A tryptophan on a helix, with a phenylalanine and two aspartates nearby, marks the binding site on ABC-three component system middle component 6 from Flavobacteriaceae. The binder is a nanobody. All structures and binding outcomes here come from computation, and none has been measured.

Target sequence: MITPTKHQNIVFNPLILGADILFMLRHKELTIEELFQNLKQTKNLDLDIFFDTLTYLWVIESIKIETNKITKTTDVPK

Starting nanobody: QVQLQESGGGLVQPGGSLRLSCAASGSIYRYNAMGWYRQTPGNQRELVATILSRGRTIYADSLKGRFTISRENAENTVYLQMNSLKPEDTAIYYCKYEEISLLFGGETYWGQGTQVTVSS

Folding the sequences together gives this model.
């Protein structure tokens, strides 16, 4: 089965998704649900990839999560 | 709701090896990360290695190549293989469990810590 990937969408790329998350947070705080819903509107978003990416950003401290609110870490301007 | 059991610490000579393990039990959420942080007196805890439930790994730059993190998802257990140990690796090593959910957000759990001492 060489083409099982026709159900996958390139917009689920974790590298691109991580950059999009940080861009959305550049000037504002969002809840986890708000972030997901906004990304879902412009991408065919997989929950597993979304949470994997969000957890990665959290572990490397690019974002902060308090309860369900997400902010971008501002220690290193980019 | 998550309990962490750590093992594998102890005293070892420079150049030696240790393997830490940490098992998580309780209400384990699908989207989580597990790993180790370490702390020396007077300093903040620093990341050693983390592995996400889907297998992505993160290492502190200075430790890559000497330490390897792995994960057994069926048992919710992570292992840290520490090779070529140096006196500066002496620290308390803490297991950390992190999870994120849409309804409850991020939650963090810490183990009690296990001492690793590298000296002759």
């Amino acid at each position: 089965m060489i083409t099982p990937t026709k159900h996958q969408n390139i917009v689920f790329n974790p590298l691109i998704l991580g950059a999009d998350i940080l861009f959305m947070l550049r000037h504002k705080e969002l809840t986890i649900e708000e972030l997901f819903q906004n990304l879902k509107q412009t991408k065919n978003l997989d929950l597993d990839i979304f949470f994997d990416t969000l957890t990665y950003l959290w572990v490397i401290e690019s974002i902060k999560i308090e309860t369900n609110k997400i902010t971008k870490t501002t220690d290193v301007p980019k | 709701q998550v309990q962490l059991q750590e093992s594998g610490g102890g005293l070892v000579q420079p150049g030696g090896s240790l393997r830490l393990s940490c098992a998580a039990s309780g209400s384990i959420y699908r989207y989580n990360a597990m790993g180790w942080y370490r702390q020396t007196p007077g300093n903040q805890r620093e990341l050693v290695a983390t592995i996400l439930s889907r297998g992505r790994t993160i290492y502190a730059d200075s430790l890559k190549g000497r330490f390897t993190i792995s994960r057994e998802n069926a048992e919710n257990t992570v292992y840290l293989q520490m090779n070529s140990l140096k006196p500066e690796d002496t620290a308390i090593y803490y297991c950390k469990y992190e999870e994120i959910s849409l309804l409850f957000g991020g939650e963090t759990y810490w183990g009690q810590g296990t001492q690793v001492t590298v000296s002759s």

Numbering runs sequentially along each chain and follows no antibody scheme. At the start, the nanobody's CDR1 and CDR2 loops meet target Asp48 and Asp52, while CDR3 covers target Ile32, Phe51 and Trp58. Each variant is compared with the working design, the best one so far.

## Variant 1: position 98

What does p.Glu98Gln do in CDR3? It is predicted to strengthen binding and is carried forward. Both side chains rest against target Trp58, so the gain plausibly comes from removing a negative charge beside the aromatic ring while keeping the same reach.

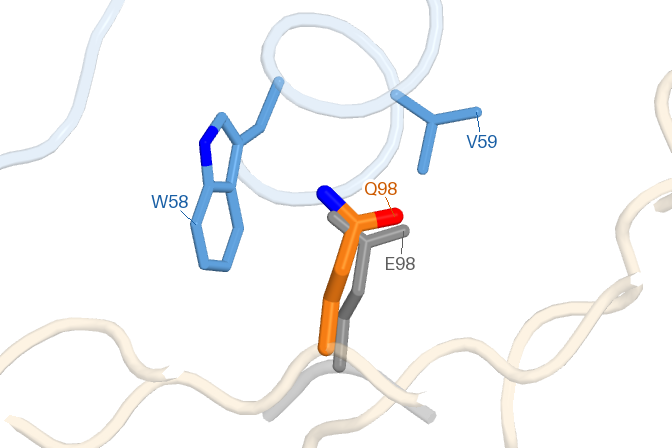
The substitution p.Glu98Gln beside target Trp58 and Val59, with the old side chain gray, the new one orange and target residues blue. These views use one predicted model apiece and draw its polar contacts as dashes; the text follows the consensus of the predictions, so the two can differ.

## Variant 2: position 102

How does p.Leu102Met fare in CDR3? Computed binding goes up, and methionine joins the working design. It keeps leucine's contacts with target Ile32, Glu33 and Phe51 and adds Phe36. The longer, flexible chain probably fills this largely hydrophobic patch better.

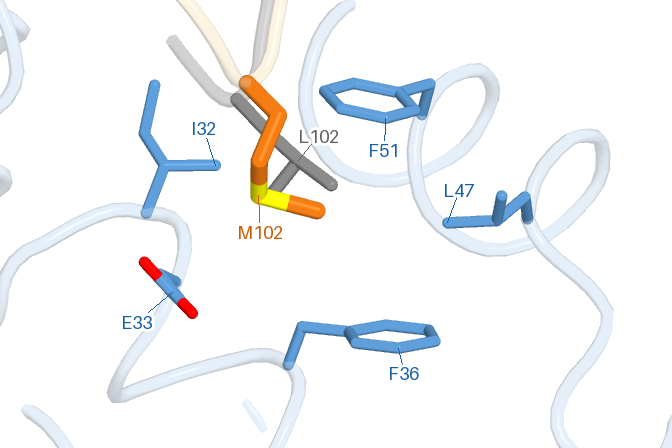
The substitution p.Leu102Met near target Ile32, Phe36 and Phe51.

## Variant 3: position 100

What follows from p.Ile100Thr in CDR3? Predicted affinity decreases sharply, so isoleucine stays. It lies among target Phe51, Leu54, Thr55, Trp58 and Ile65, whereas the threonine variant cannot be placed reliably. A smaller, polar side chain presumably suits this hydrophobic surface poorly.

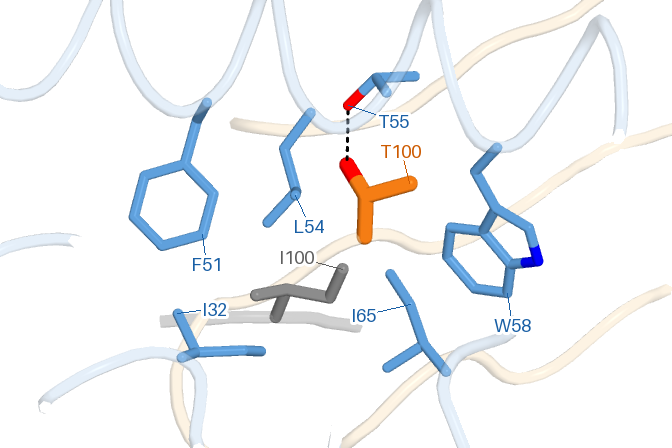
The substitution p.Ile100Thr among target Phe51, Leu54 and Trp58.

## Variant 4: position 52

What does p.Leu52Thr do in CDR2? It is predicted to weaken binding and is dropped. Leucine lies across target Asp52, Thr55 and Tyr56, while threonine only hydrogen-bonds to that aspartate. The new bond apparently fails to repay the lost packing.

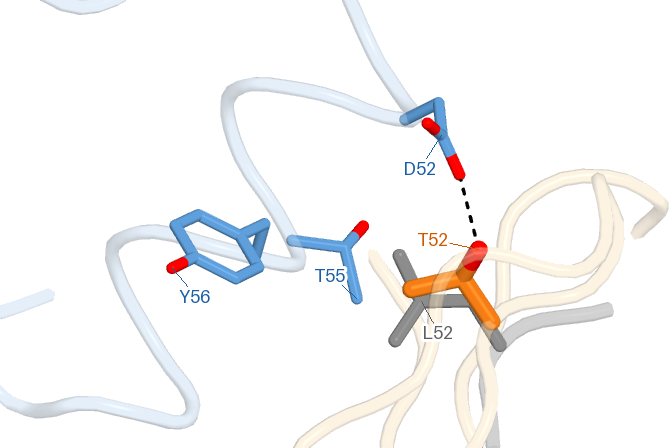
The substitution p.Leu52Thr beside target Asp52, Thr55 and Tyr56.

## Variant 5: position 98

How does p.Gln98Leu compare? Computed binding is about level, and glutamine stays. Leucine also touches target Trp58. Elsewhere, binder Tyr31 gains target Leu47, and binder Ile100 trades target Thr55, Trp58 and Ile65 for Ile32. Glutamine's amide therefore seems dispensable.

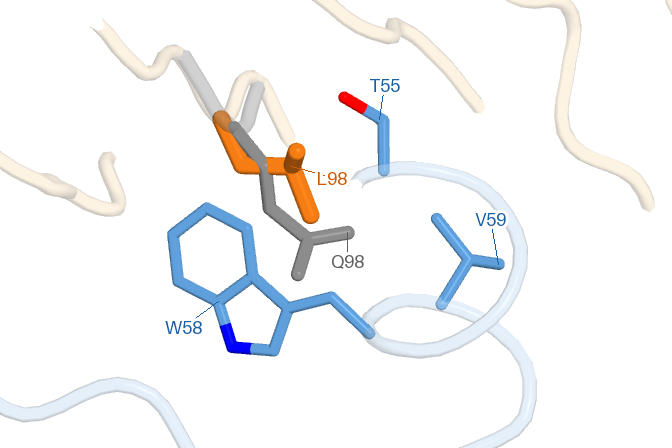
The substitution p.Gln98Leu near target Thr55, Trp58 and Val59.

## Variant 6: position 98

And p.Gln98Thr? It is predicted to be harmful and is set aside. Threonine still meets target Trp58, so the contacts alone do not explain the loss. Glutamine and leucine may fit better because they are both uncharged and longer than threonine.

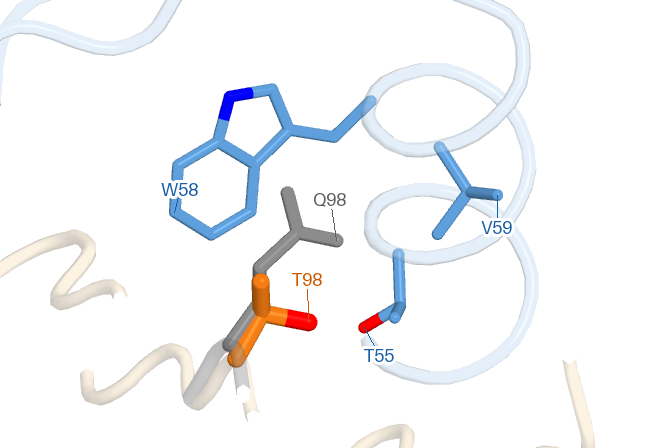
The substitution p.Gln98Thr near target Thr55, Trp58 and Val59.

## Variant 7: position 105

What happens with p.Gly105Ala in CDR3? Computed binding goes down, and glycine stays. Glycine only grazes target Ile32, Thr67 and Asn68. Alanine settles against Asn68, but the backbone hydrogen bond between binder Gly106 and target Thr67 disappears. Even a methyl group seems to disturb the loop.

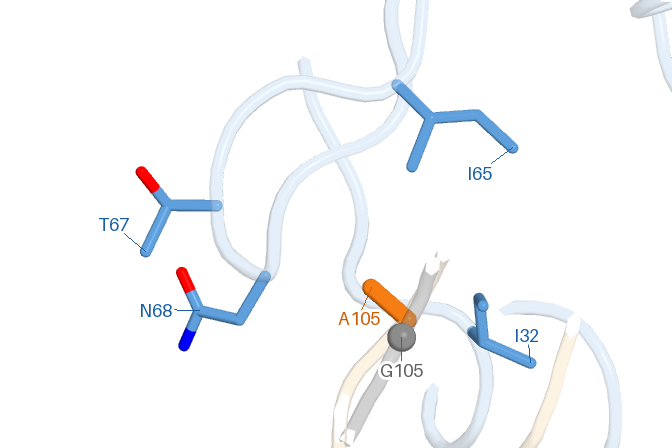
The substitution p.Gly105Ala beside target Thr67 and Asn68.

## Variant 8: position 100

What is the effect of p.Ile100Leu? It is predicted to be harmless, but brings no gain and is not kept. Leucine reproduces isoleucine's contacts with target Phe51, Leu54, Thr55, Trp58 and Ile65. Set beside threonine, this suggests that hydrophobic bulk matters more than branching.

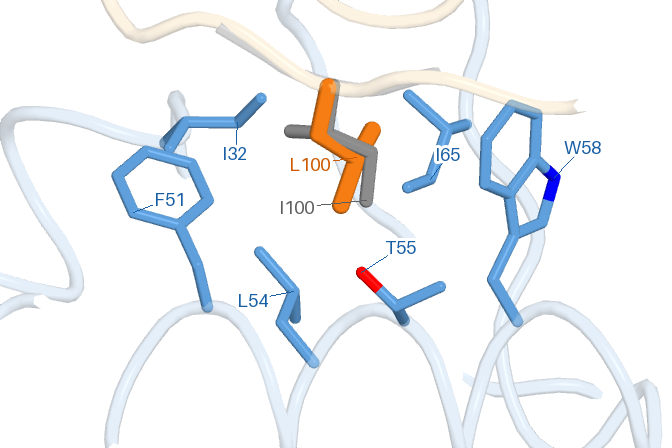
The substitution p.Ile100Leu among target Phe51, Leu54 and Trp58.

## Variant 9: position 99

How does p.Glu99Gln fare in CDR3? Predicted affinity increases, and the substitution is kept. Either residue only brushes target Trp58, while binder Ile100 gains target Ile32 and loses Thr55 and Trp58. These contacts offer no clear explanation, though shedding a negative charge may help near an acidic site.

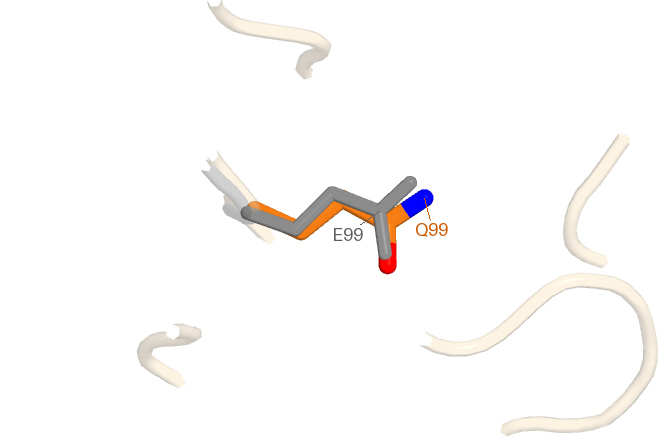
The substitution p.Glu99Gln, with no target residue close enough to draw.

## Variant 10: position 101

What does p.Ser101Ile do in CDR3? It is predicted to weaken binding, so serine remains. Serine skims target Ile32 and Phe51, whereas isoleucine finds no lasting partner. Binder Ile100 and Met102 both lose target Ile32, although Ile100 regains Thr55 and Trp58. The added bulk may shift its neighbours without contributing any packing itself.

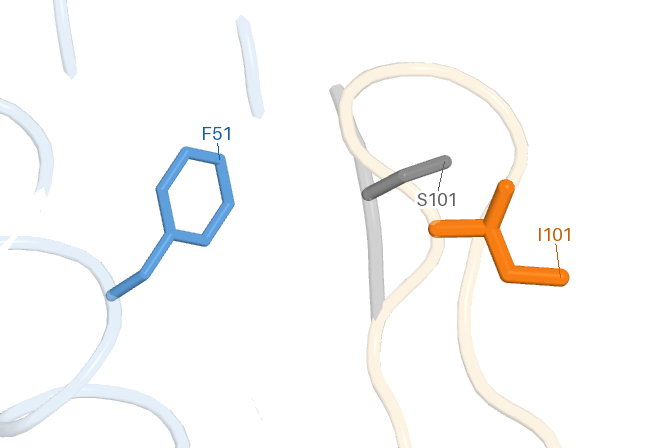
The substitution p.Ser101Ile near target Phe51.

## Variant 11: position 56

What follows from p.Arg56Tyr in CDR2? Predicted affinity hardly moves, and arginine stays. Arginine forms a salt bridge with target Asp52 and leans on target Tyr56. The new ring keeps the latter contact and adds target Phe12 and Pro14, while binder Leu52 loses target Tyr56. Binder Arg54 takes over the salt bridge, which may compensate.

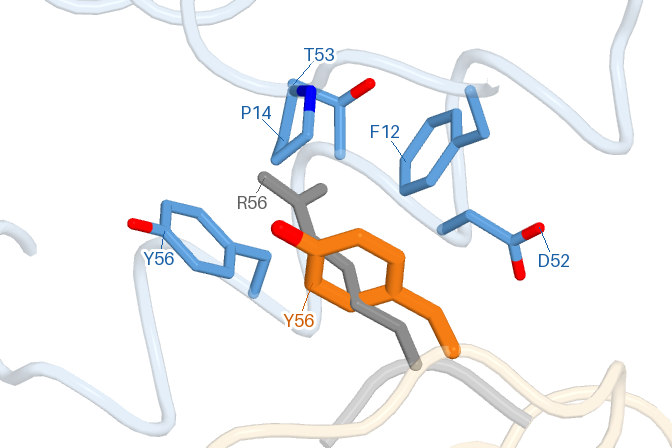
The substitution p.Arg56Tyr near target Phe12, Pro14, Asp52 and Tyr56.

## Variant 12: position 105

How does p.Gly105Lys compare? Computed binding goes down, and the variant is dropped. Lysine presses on target Thr67, which glycine only grazed. Binder Phe104 takes target Ile32 and Glu33 from Met102, and binder Ile100 trades Ile32 for Trp58. This rearrangement probably costs more than the new contact returns.

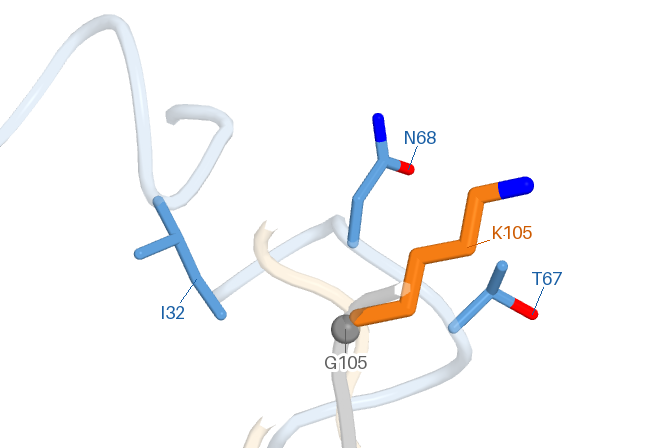
The substitution p.Gly105Lys beside target Ile32, Thr67 and Asn68.

## Variant 13: position 56

What happens with p.Arg56Gly? It is predicted to be harmless, though it is not adopted. Arginine's contacts with target Asp52 and Tyr56 vanish, and binder Leu52 also loses that tyrosine. Binder Arg54 again pairs with Asp52, suggesting that it can stand in for the missing arginine.

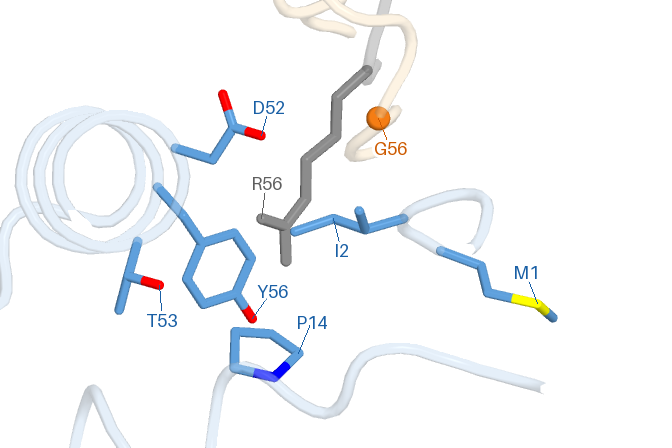
The substitution p.Arg56Gly near target Pro14, Asp52 and Tyr56.

## Variant 14: position 105

What is the effect of p.Gly105Gln? Predicted affinity decreases, so glycine is retained. Glutamine rests on target Thr67, but binder Met102 loses target Ile32, Glu33 and Phe36 as binder Phe104 moves onto Ile32, Glu33 and Phe51. Since glutamine is neutral, charge alone is unlikely to explain the lysine result.

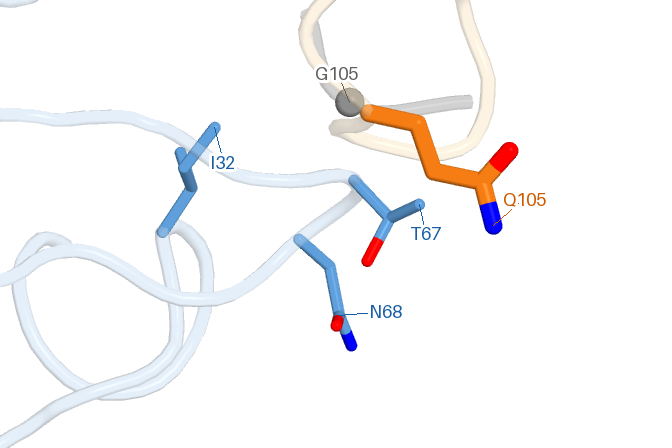
The substitution p.Gly105Gln beside target Ile32, Thr67 and Asn68.

## Variant 15: position 105

And p.Gly105His? It is predicted to be harmful and is discarded. Histidine contacts target Thr67 and Asn68 more fully than glycine, yet binder Phe104 displaces Met102 just as it does with glutamine. Small, charged, polar and aromatic replacements all lower computed binding, which suggests that the loop needs glycine's compactness or backbone freedom.

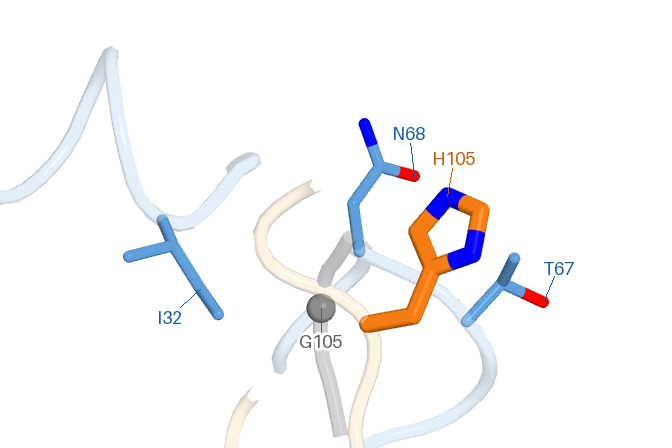
The substitution p.Gly105His beside target Ile32, Thr67 and Asn68.

## Variant 16: position 56

How does p.Arg56Ala fare? Computed binding is essentially unchanged, and the working design stands. Alanine holds neither of arginine's partners, target Asp52 and Tyr56. Once more binder Leu52 loses the tyrosine and binder Arg54 bridges to the aspartate, consistent with the same compensation.

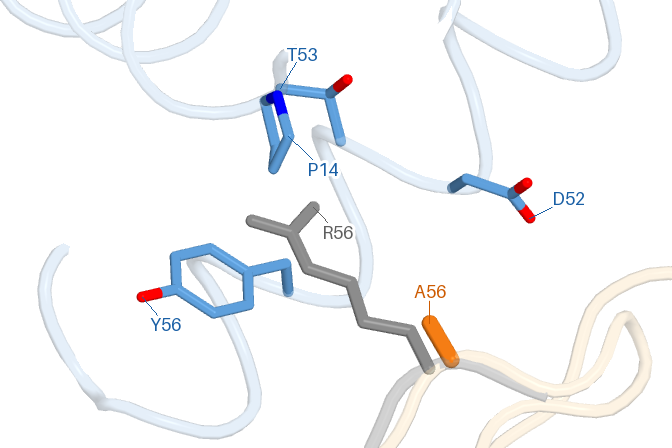
The substitution p.Arg56Ala near target Pro14, Asp52 and Tyr56.

## Variant 17: position 54

What does p.Arg54Asn do in CDR2? Predicted affinity stays about the same, and arginine is kept. Arginine touches target Asp48 and Asp52, forming a salt bridge with the former, while asparagine touches and hydrogen-bonds to Asp52. Binder Leu52 loses its contact with Asp52, binder Arg56 its salt bridge, and binder Ile58 its contact with target Ile60. The hydrogen bond may offset these losses, but the contacts do not fully explain the tie.

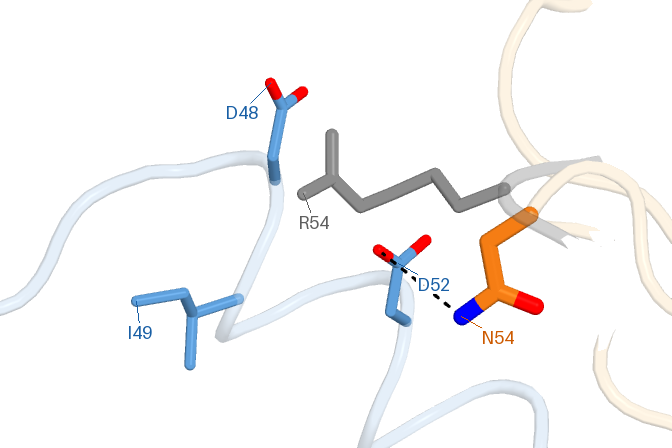
The substitution p.Arg54Asn near target Asp48, Ile49 and Asp52.

## What the target favors

The best design carries p.Glu98Gln/p.Glu99Gln/p.Leu102Met. It is predicted to bind far more strongly than the starting nanobody, and its interface is modelled with confidence.

Final nanobody: QVQLQESGGGLVQPGGSLRLSCAASGSIYRYNAMGWYRQTPGNQRELVATILSRGRTIYADSLKGRFTISRENAENTVYLQMNSLKPEDTAIYYCKYQQISMLFGGETYWGQGTQVTVSS

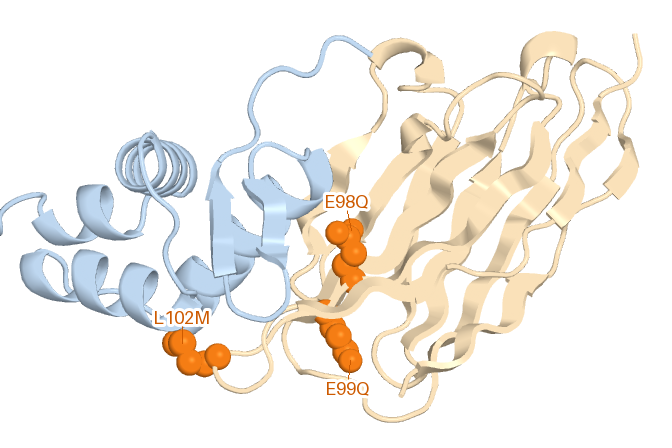
The final complex, with the target pale blue, the binder pale orange and the changed side chains as orange spheres.

The predictions favor hydrophobic CDR3 side chains around target Ile32 and Phe51: isoleucine or leucine at binder position 100, and methionine at 102, reaching target Phe36. They also favor glutamine or leucine at 98 against target Trp58, glutamine over glutamate at 99, and glycine at 105, beside the backbone bond from Gly106 to target Thr67.

In CDR2, they favor leucine over threonine at 52. Binder Arg30, Tyr31, Arg54 and Arg56 engage the target's aspartates, though either CDR2 arginine can be replaced singly at little predicted cost. Binder Thr50 and Ile58 cover target Val59 but, like CDR1, are untested.

The predictions disfavor threonine at binder positions 52, 98 and especially 100, isoleucine at 101, and every side chain tried at 105.